Designing an antibody Fv against very short patch repair endonuclease

The target was very short patch repair endonuclease: MDSLSKAQRSDRMKRVKQRDTALEVLVRKGLYRRGLRYRLGGCGLPGRPDLVFPGRKAVVFVHGCFWHAHDCRLGRRPTSNAEFWQGKAIANKERDARKEAELQAHGWRVFVVWQCQLYPSSRATGTLDALAQCLRIL

The starting design, numbered sequentially along each chain, was: VH: EVQLLESGGGLVQPGGSLRLTCATSGFTFSDYSMSWVRQAPGKGLEWVSSYNGNNGITYYADSVKGRFTISRDNSKSTLSLHMNSLRAEDSALYFCAKEFSSFNFGQPRLSWGQGTLVTVSS VL: DIQMTQSPSTLSASVGDRVTITCRASQSIKKLLAWYQQKPGKAPKLLIYTASNLESGVPSRFSGSGSGTEFTLTISSLQPDDFATYYCQHDYNYPFTFGQGTKVEIK

This is the structural model for those sequences.
């Protein structure tokens, strides 16, 4: 496995952020079409959730599988510079767990939608249908 | 058809260890939260542990925290429960259960396996 | 943790009786409650989900109601197959918990 330079790692992280923003848009549009209305900007809540449903006391995080180290094909880490990437994955997982626990302690429902659950479009439809059903009950 | 098949139960001495395995089929394993629920002879149902399918976070009952570890292997569609430092009060039928949603919340609707018996006695 | 308390713990009834079992949560769980039936030596069987929805294949004599903190399972006319233990369960948050069970026995 080729080693990544500092500049190459920075560029790769930039591309991951761009992809994650597109995922957020996909989920926002999908839930809006399903009749759900949300607030953006985190509303001052721990972890700055991507979507907030104050009246339902629920939040949605949209996570890229690589950055948040999801246990799936898209969350697999590069073999080059493994100590660096493993350290990032552990830190991200611990931060995510702390913020989720903090939200839950204050009575918030926390939903996570993963990148891998949003492709192909038929899987995305099922994911968004299930999520919308859960939110409607609240 | 959803199928859940537990194995790995047996007789073990106090302080011993066991690994329970739940083999699954009929659903996209990685999309769902999974749980272990136990029932001591003649007693009610007691939740033991869950693996959150949304975020990979694990949860444990206070009675087993620090002694039991839940894990999953998405490539094999299996859920495991590693049980260490076993005590007499851990003796129970252990059920694997599939939650209905890939989101742990909103539809309390478990699908159950048939259970695997764990007996802890000297 | 949310505590689930069922009443009664044991209930004696005859075939044809109307049976009512209640489940109380220590805090609001909205409608996020399920009812299970369990016979000796068997896995629990889902009857009712989300407080009032009948699972496919469950006889219509079973019904559920309630929201917030108080929930009821009703069997409108008890049949021989209904002598079993019944459990309520929430998944409002982790840990999800079960009621202690209600055993319905033949009178």
């Amino acid at each position: 496995m080729d080693s990544l330079s500092k500049a190459q790692r920075s560029d790769r992280m930039k591309r991951v952020k761009q992809r994650d923003t597109a995922l957020e848009v996909l989920v926002r549009k999908g839930l809006y079409r399903r009749g759900l209305r949300y607030r953006l900007g985190g509303c001052g809540l721990p972890g700055r959730p991507d979507l907030v449903f104050p009246g339902r006391k629920a939040v949605v995080f949209v996570h890229g599988c690589f950055w948040h180290a999801h246990d799936c094909r898209l969350g697999r880490r590069p073999t080059s510079n493994a100590e660096f990437w493993q350290g990032k994955a552990i830190a991200n997982k611990e931060r995510d767990a702390r913020k989720e626990a903090e939200l839950q302690a204050h009575g918030w429902r926390v939903f996570v939608v993963w990148q891998c659950q949003l492709y192909p479009s038929s899987r995305a439809t099922g994911t968004l249908d299930a999520l919308a059903q859960c939110l409607r009950i609240l | 058809e959803v199928q859940l098949l537990e194995s790995g139960g047996g007789l073990v001495q106090p302080g011993g260890s066991l690994r329970l395995t739940c083999a699954t089929s009929g659903f996209t394993f990685s999309d769902y939260s999974m749980s272990w629920v136990r029932q001591a002879p003649g007693k009610g149902l007691e939740w033991v542990s869950s693996y959150n399918g949304n975020n990979g976070i694990t949860y444990y009952a206070d009675s087993v925290k620090g002694r039991f570890t839940i894990s999953r292997d998405n490539s094999k569609s299996t859920l495991s429960l590693h049980m260490n430092s076993l005590r007499a009060e851990d003796s129970a039928l252990y059920f694997c259960a599939k939650e209905f949603s890939s989101f742990n919340f909103g539809q309390p609707r478990l699908s159950w396996g048939q259970g695997t018996l764990v007996t802890v006695s000297s | 943790d949310i505590q689930m308390t069922q009443s009664p713990s044991t209930l004696s009834a005859s075939v044809g009786d109307r049976v009512t079992i209640t489940c109380r949560a220590s805090q609001s769980i909205k409608k996020l409650l399920a009812w299970y039936q369990q016979k000796p030596g068997k896995a629990p069987k889902l009857l009712i989900y989300t407080a009032s929805n009948l699972e496919s294949g469950v006889p219509s004599r079973f019904s559920g109601s309630g929201s917030g903190t108080e929930f009821t399972l009703t069997i409108s006319s008890l049949q021989p197959d209904d002598f079993a233990t019944y459990y309520c369960q929430h998944d409002y948050n982790y840990p999800f918990t079960f009621g202690q069970g209600t055993k319905v026995e033949i009178k």

Every structure and binding outcome here was computed, and nothing was measured.

The first candidate combined VH I57R and VL T50I, whose original residues rested against target A97 and I137, respectively. For binding, the pair was predicted to be beneficial, and it was kept. Both contacts survived, and the arginine added a salt bridge to target E100. That charge pairing may have helped, as may the more hydrophobic partner for I137.

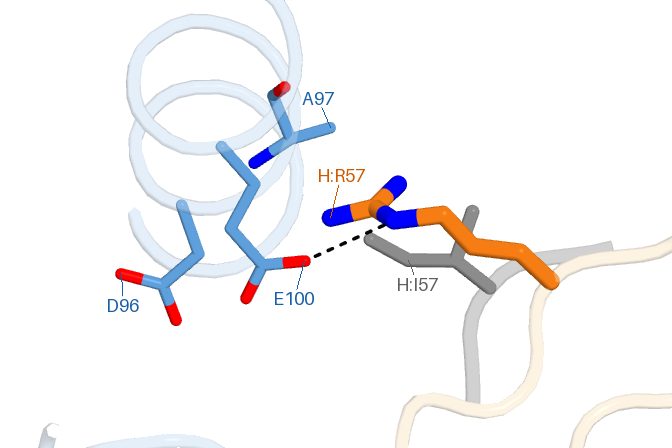
VH I57R beside target D96, A97 and E100, with the old side chain gray, the new orange and the target blue. In every panel, a dashed line is a polar contact in that particular model; some don't hold up in repeat predictions, and the text doesn't count them.

Next came VH F103N and VL L32E. The phenylalanine lay against target F111, V113, T127, A130 and L131, and the leucine against I137. Predicted affinity fell sharply. The antibody could no longer be placed reliably, probably because polar side chains suit these largely hydrophobic surfaces poorly.

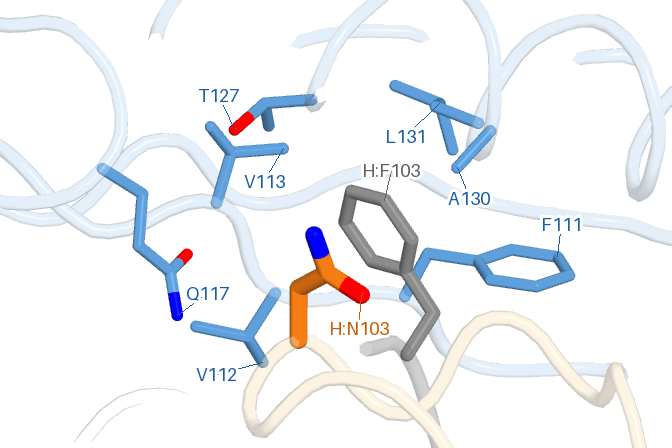
VH F103N with target F111, V113, A130 and L131.

VH R57I removed the arginine paired with target E100, while VL D91W replaced an aspartate that grazed target R109. This candidate was predicted to be on par with the best design so far, and was not adopted. The isoleucine touched target A97 and E100, the antibody shifted, and VL Y92 gained a hydrogen bond to the backbone of target G107, perhaps offsetting the lost salt bridge.

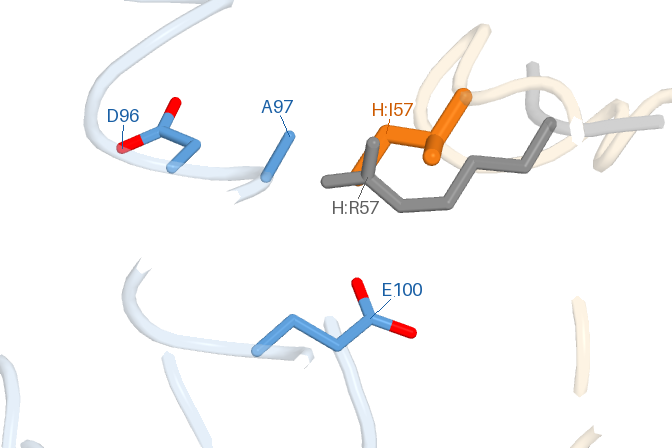
VH R57I beside target D96, A97 and E100.

VH F103L and F105W changed the phenylalanine on the hydrophobic patch around target F111 and another that leaned on target R109. The modelled effect was beneficial, and both were carried forward. In a shifted pose, the tryptophan covered target F111, A130, L131 and C134 and made backbone hydrogen bonds with R109 and V112, while the leucine retained T127 and A130. VH N54 and VL Y92 also gained hydrogen bonds. The smaller leucine plausibly made room for a ring that can both bury surface and donate a hydrogen bond.

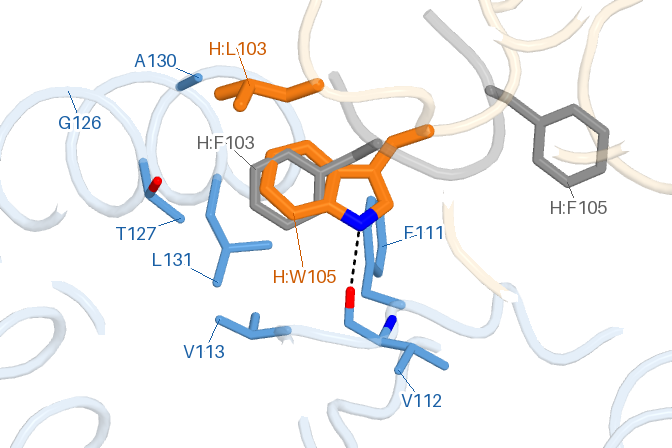
VH F103L and F105W with target F111, V112, A130 and L131.

With VH F100P and Q107Y, the old phenylalanine had no lasting contact and the glutamine only brushed target C134. Computed affinity held, and the pair was set aside. Although VH W105 picked up target V113, neither new residue engaged the target, which may explain the indifference.

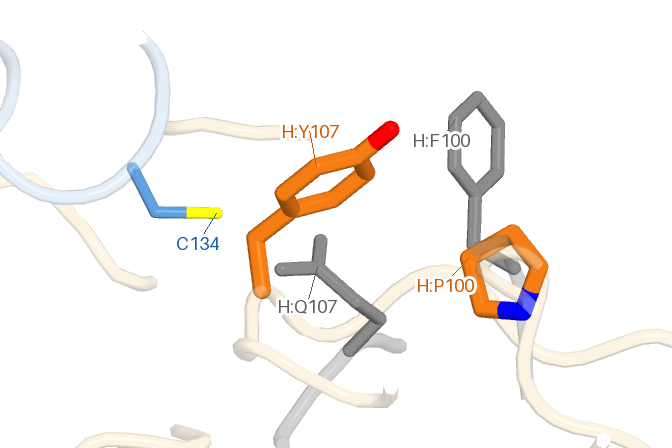
VH F100P and Q107Y with target C134.

VH D31F and N55R replaced residues in light contact, the first with target R123 and the second with E100 and W114. Binding was expected to be looser than in the best design so far. The phenylalanine met target C116, Q117 and R123, and the arginine formed a salt bridge with E100. However, the pose moved and VH N54 and W105 lost backbone hydrogen bonds, a cost that apparently outweighed the gains.

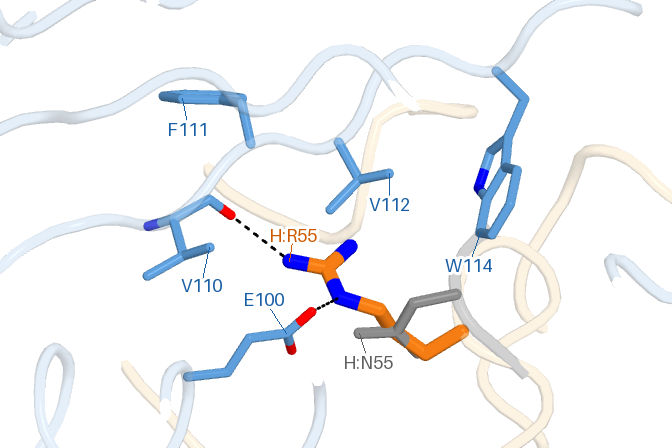
VH N55R near target E100, V110, V112 and W114.

VH R57V, L103T and W105F together altered the partner of target E100 and both residues on the hydrophobic patch. The prediction was that this was very harmful. The phenylalanine still covered the patch but lacked the tryptophan's hydrogen bonds, the valine made no salt bridge, and the threonine merely skimmed target Q117. Covering the patch seemed insufficient by itself.

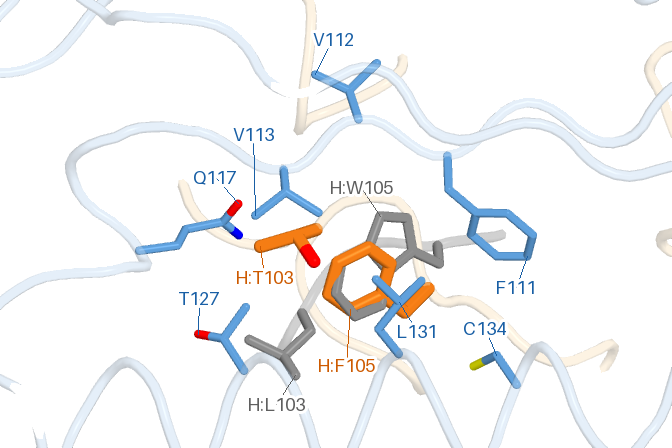
VH L103T and W105F with target F111, V113, Q117 and L131.

In VL I50V and D91R, the isoleucine had sat against target I137 and the aspartate had grazed target R109. Modelled affinity dropped steeply. The valine still reached I137, but the arginine found no stable partner, and VH W105 and VL Y92 lost their backbone hydrogen bonds with target R109. Repulsion between the arginines was one possible cause.

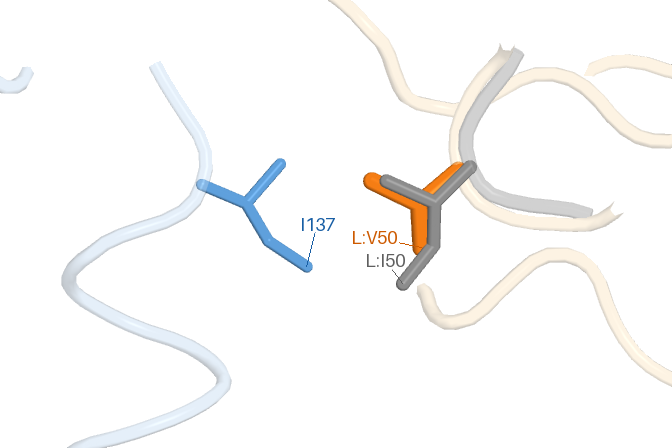
VL I50V beside target I137.

VH G53N and VL L32W enlarged a glycine without lasting contacts and a leucine touching target I137 and L138. This candidate was predicted to bind far more loosely. No dependable arrangement emerged, so crowding at either site was only a guess.

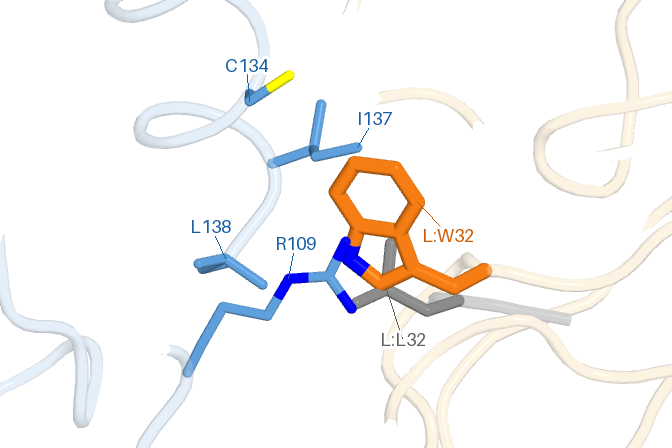
VL L32W with target R109, I137 and L138.

The same glycine and leucine changed in VH G53V and VL L32I, joined by VL Y92F, whose tyrosine made backbone hydrogen bonds with target G107 and R109. The computed effect was strongly harmful. Those bonds vanished, the isoleucine touched only target I137, and VH N54 lost its bonds to target H70 and V112. Losing the tyrosine's hydroxyl or the glycine's flexibility could have been responsible.

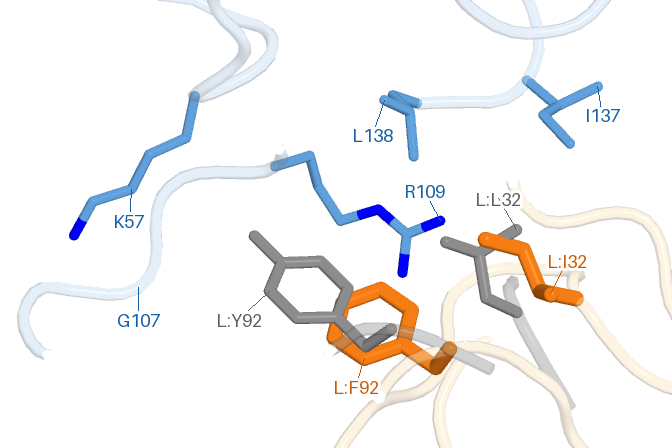
VL L32I and Y92F with target G107, R109 and I137.

VH S102K, G106N and P108Y changed loop positions where only the glycine reached the target, faintly, at R109. Predicted affinity rose, making this the best design so far. The asparagine brushed target R109, C134 and I137, the other two made no lasting contact, and VL D91 gained a backbone hydrogen bond with target R109. These contacts explained little, though the loop's shape may have benefited.

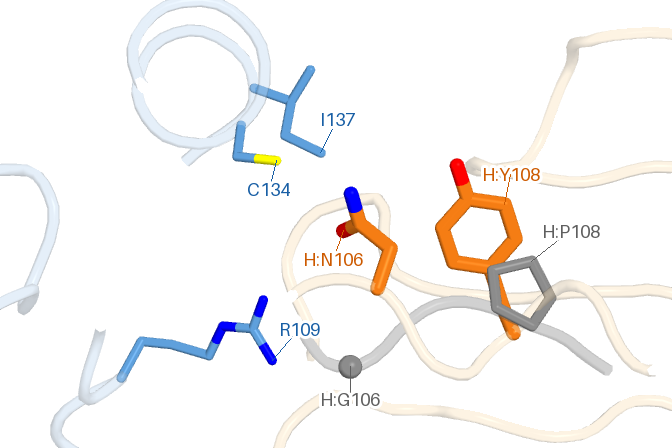
VH G106N and P108Y with target R109, C134 and I137.

Then came VH R57Y with VL L32D and D91L. The arginine had paired with target E100, the leucine had touched R109, I137 and L138, and the aspartate had bonded with R109. Far looser binding was predicted, with no trustworthy pose. Removing the salt bridge and putting charge beside hydrophobic residues were both plausible causes.

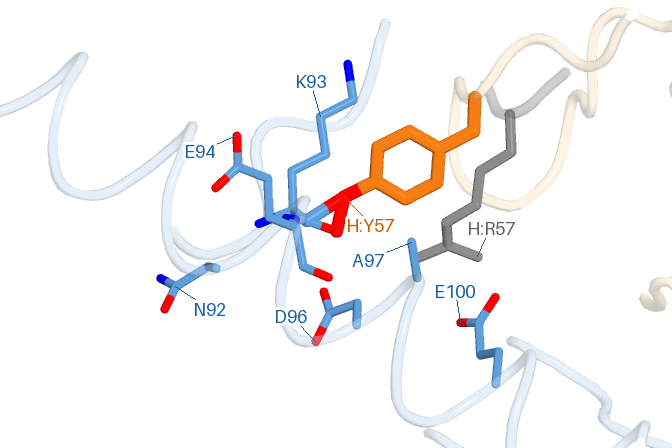
VH R57Y near target D96, A97 and E100.

VH Q107Y and VL D91V replaced a glutamine now without lasting contact and the aspartate bonded to target R109. In the model, the pair was very harmful, leaving the antibody's position uncertain. Since Q107Y had appeared in a neutral candidate, suspicion fell on the valine, although an earlier design had tolerated tryptophan there.

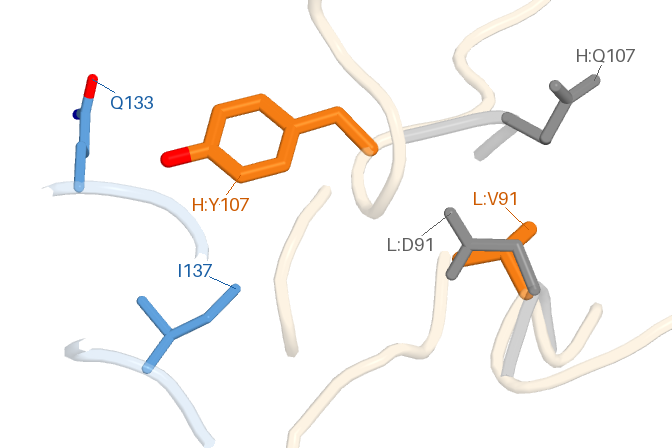
VH Q107Y and VL D91V, overlaid on the earlier pose, with target Q133 and I137.

VH R57N and VL K30R changed the arginine lying along target D96, A97 and E100 and a lysine bonded to the backbone of target L138. Expected affinity decreased. The asparagine hydrogen-bonded to E100, while the new arginine kept L138 and reached the backbone of target G55. That addition probably could not repay the lost salt bridge and packing.

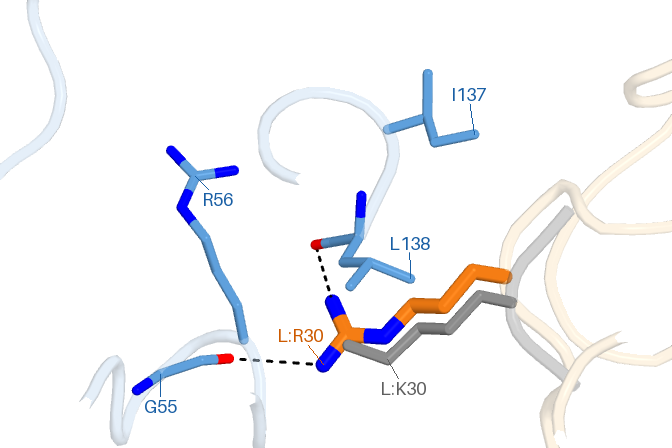
VL K30R with target G55 and L138.

VH T58I, S101D and R109F all replaced residues with no persistent hold on the target. Binding was predicted to be looser than in the best design so far. The new residues had no such hold either, but VH N54 lost its bond to target H70 and VH L103 met target Q117, suggesting an indirect effect on the loops.

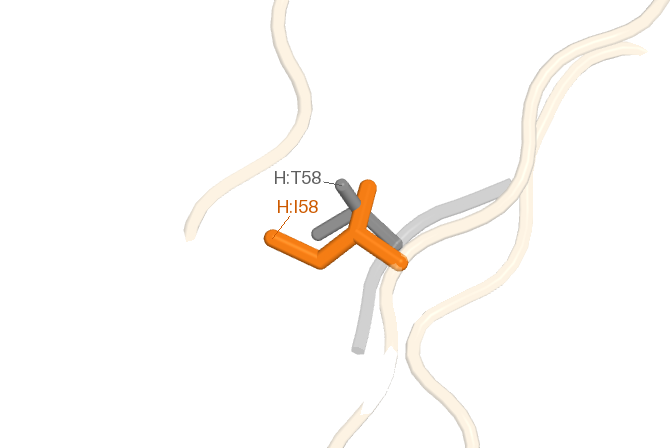
VH T58I, with no target residue close enough to draw.

VH R57V, K102R and W105R replaced the partner of target E100, an unengaged lysine and the tryptophan on the hydrophobic patch. The predicted effect was severely harmful, and no reliable complex emerged. The candidate presumably suffered from losing the salt bridge while bringing a charge to a nonpolar surface.

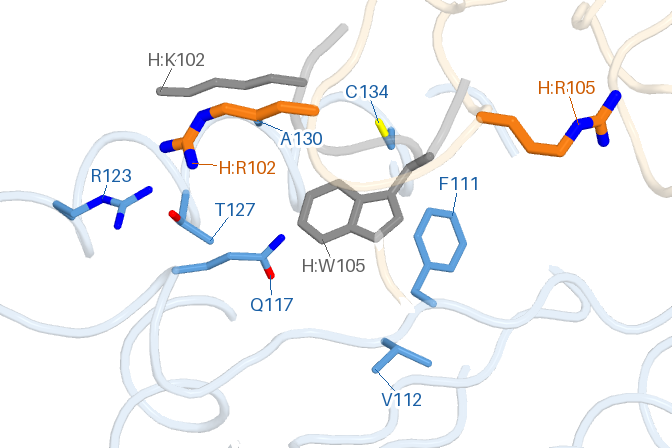
VH K102R and W105R, overlaid on the earlier pose, with target F111, V112, A130 and C134.

The best design overall carried VH I57R, S102K, F103L, F105W, G106N and P108Y with VL T50I. It was predicted to bind far better than the starting design, with moderate confidence in its interface. Its sequence was: VH: EVQLLESGGGLVQPGGSLRLTCATSGFTFSDYSMSWVRQAPGKGLEWVSSYNGNNGRTYYADSVKGRFTISRDNSKSTLSLHMNSLRAEDSALYFCAKEFSKLNWNQYRLSWGQGTLVTVSS VL: DIQMTQSPSTLSASVGDRVTITCRASQSIKKLLAWYQQKPGKAPKLLIYIASNLESGVPSRFSGSGSGTEFTLTISSLQPDDFATYYCQHDYNYPFTFGQGTKVEIK

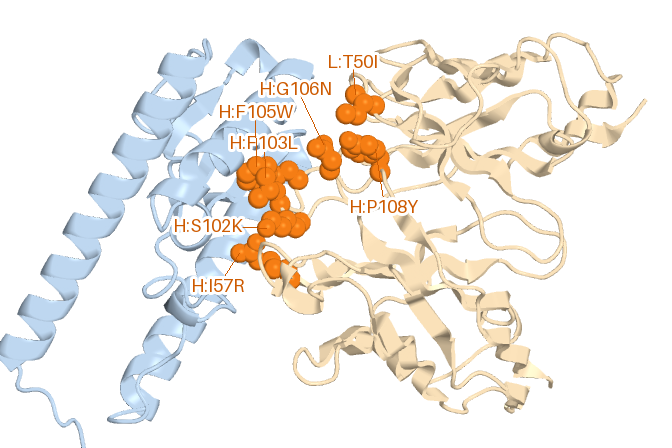
The final complex, with the target pale blue, the antibody pale orange and the substituted side chains as orange spheres.

So what did this target want? The predictions favored tryptophan at VH 105, covering the patch around target F111 and bonding to the V112 backbone, alongside leucine at VH 103. They favored arginine at VH 57 opposite target E100, although one candidate managed as well without it, and aliphatic side chains at VL 32 and 50 against target I137. VH N54 and VL K30, D91 and Y92 supplied hydrogen bonds, largely involving backbone atoms.

Because substitutions always came in groups, these individual preferences remained inferences. With that caution, the predictions argued against polar or charged residues at VH 103, VH 105 and VL 32, against replacing VH G53, and against buying new contacts at the expense of established backbone hydrogen bonds.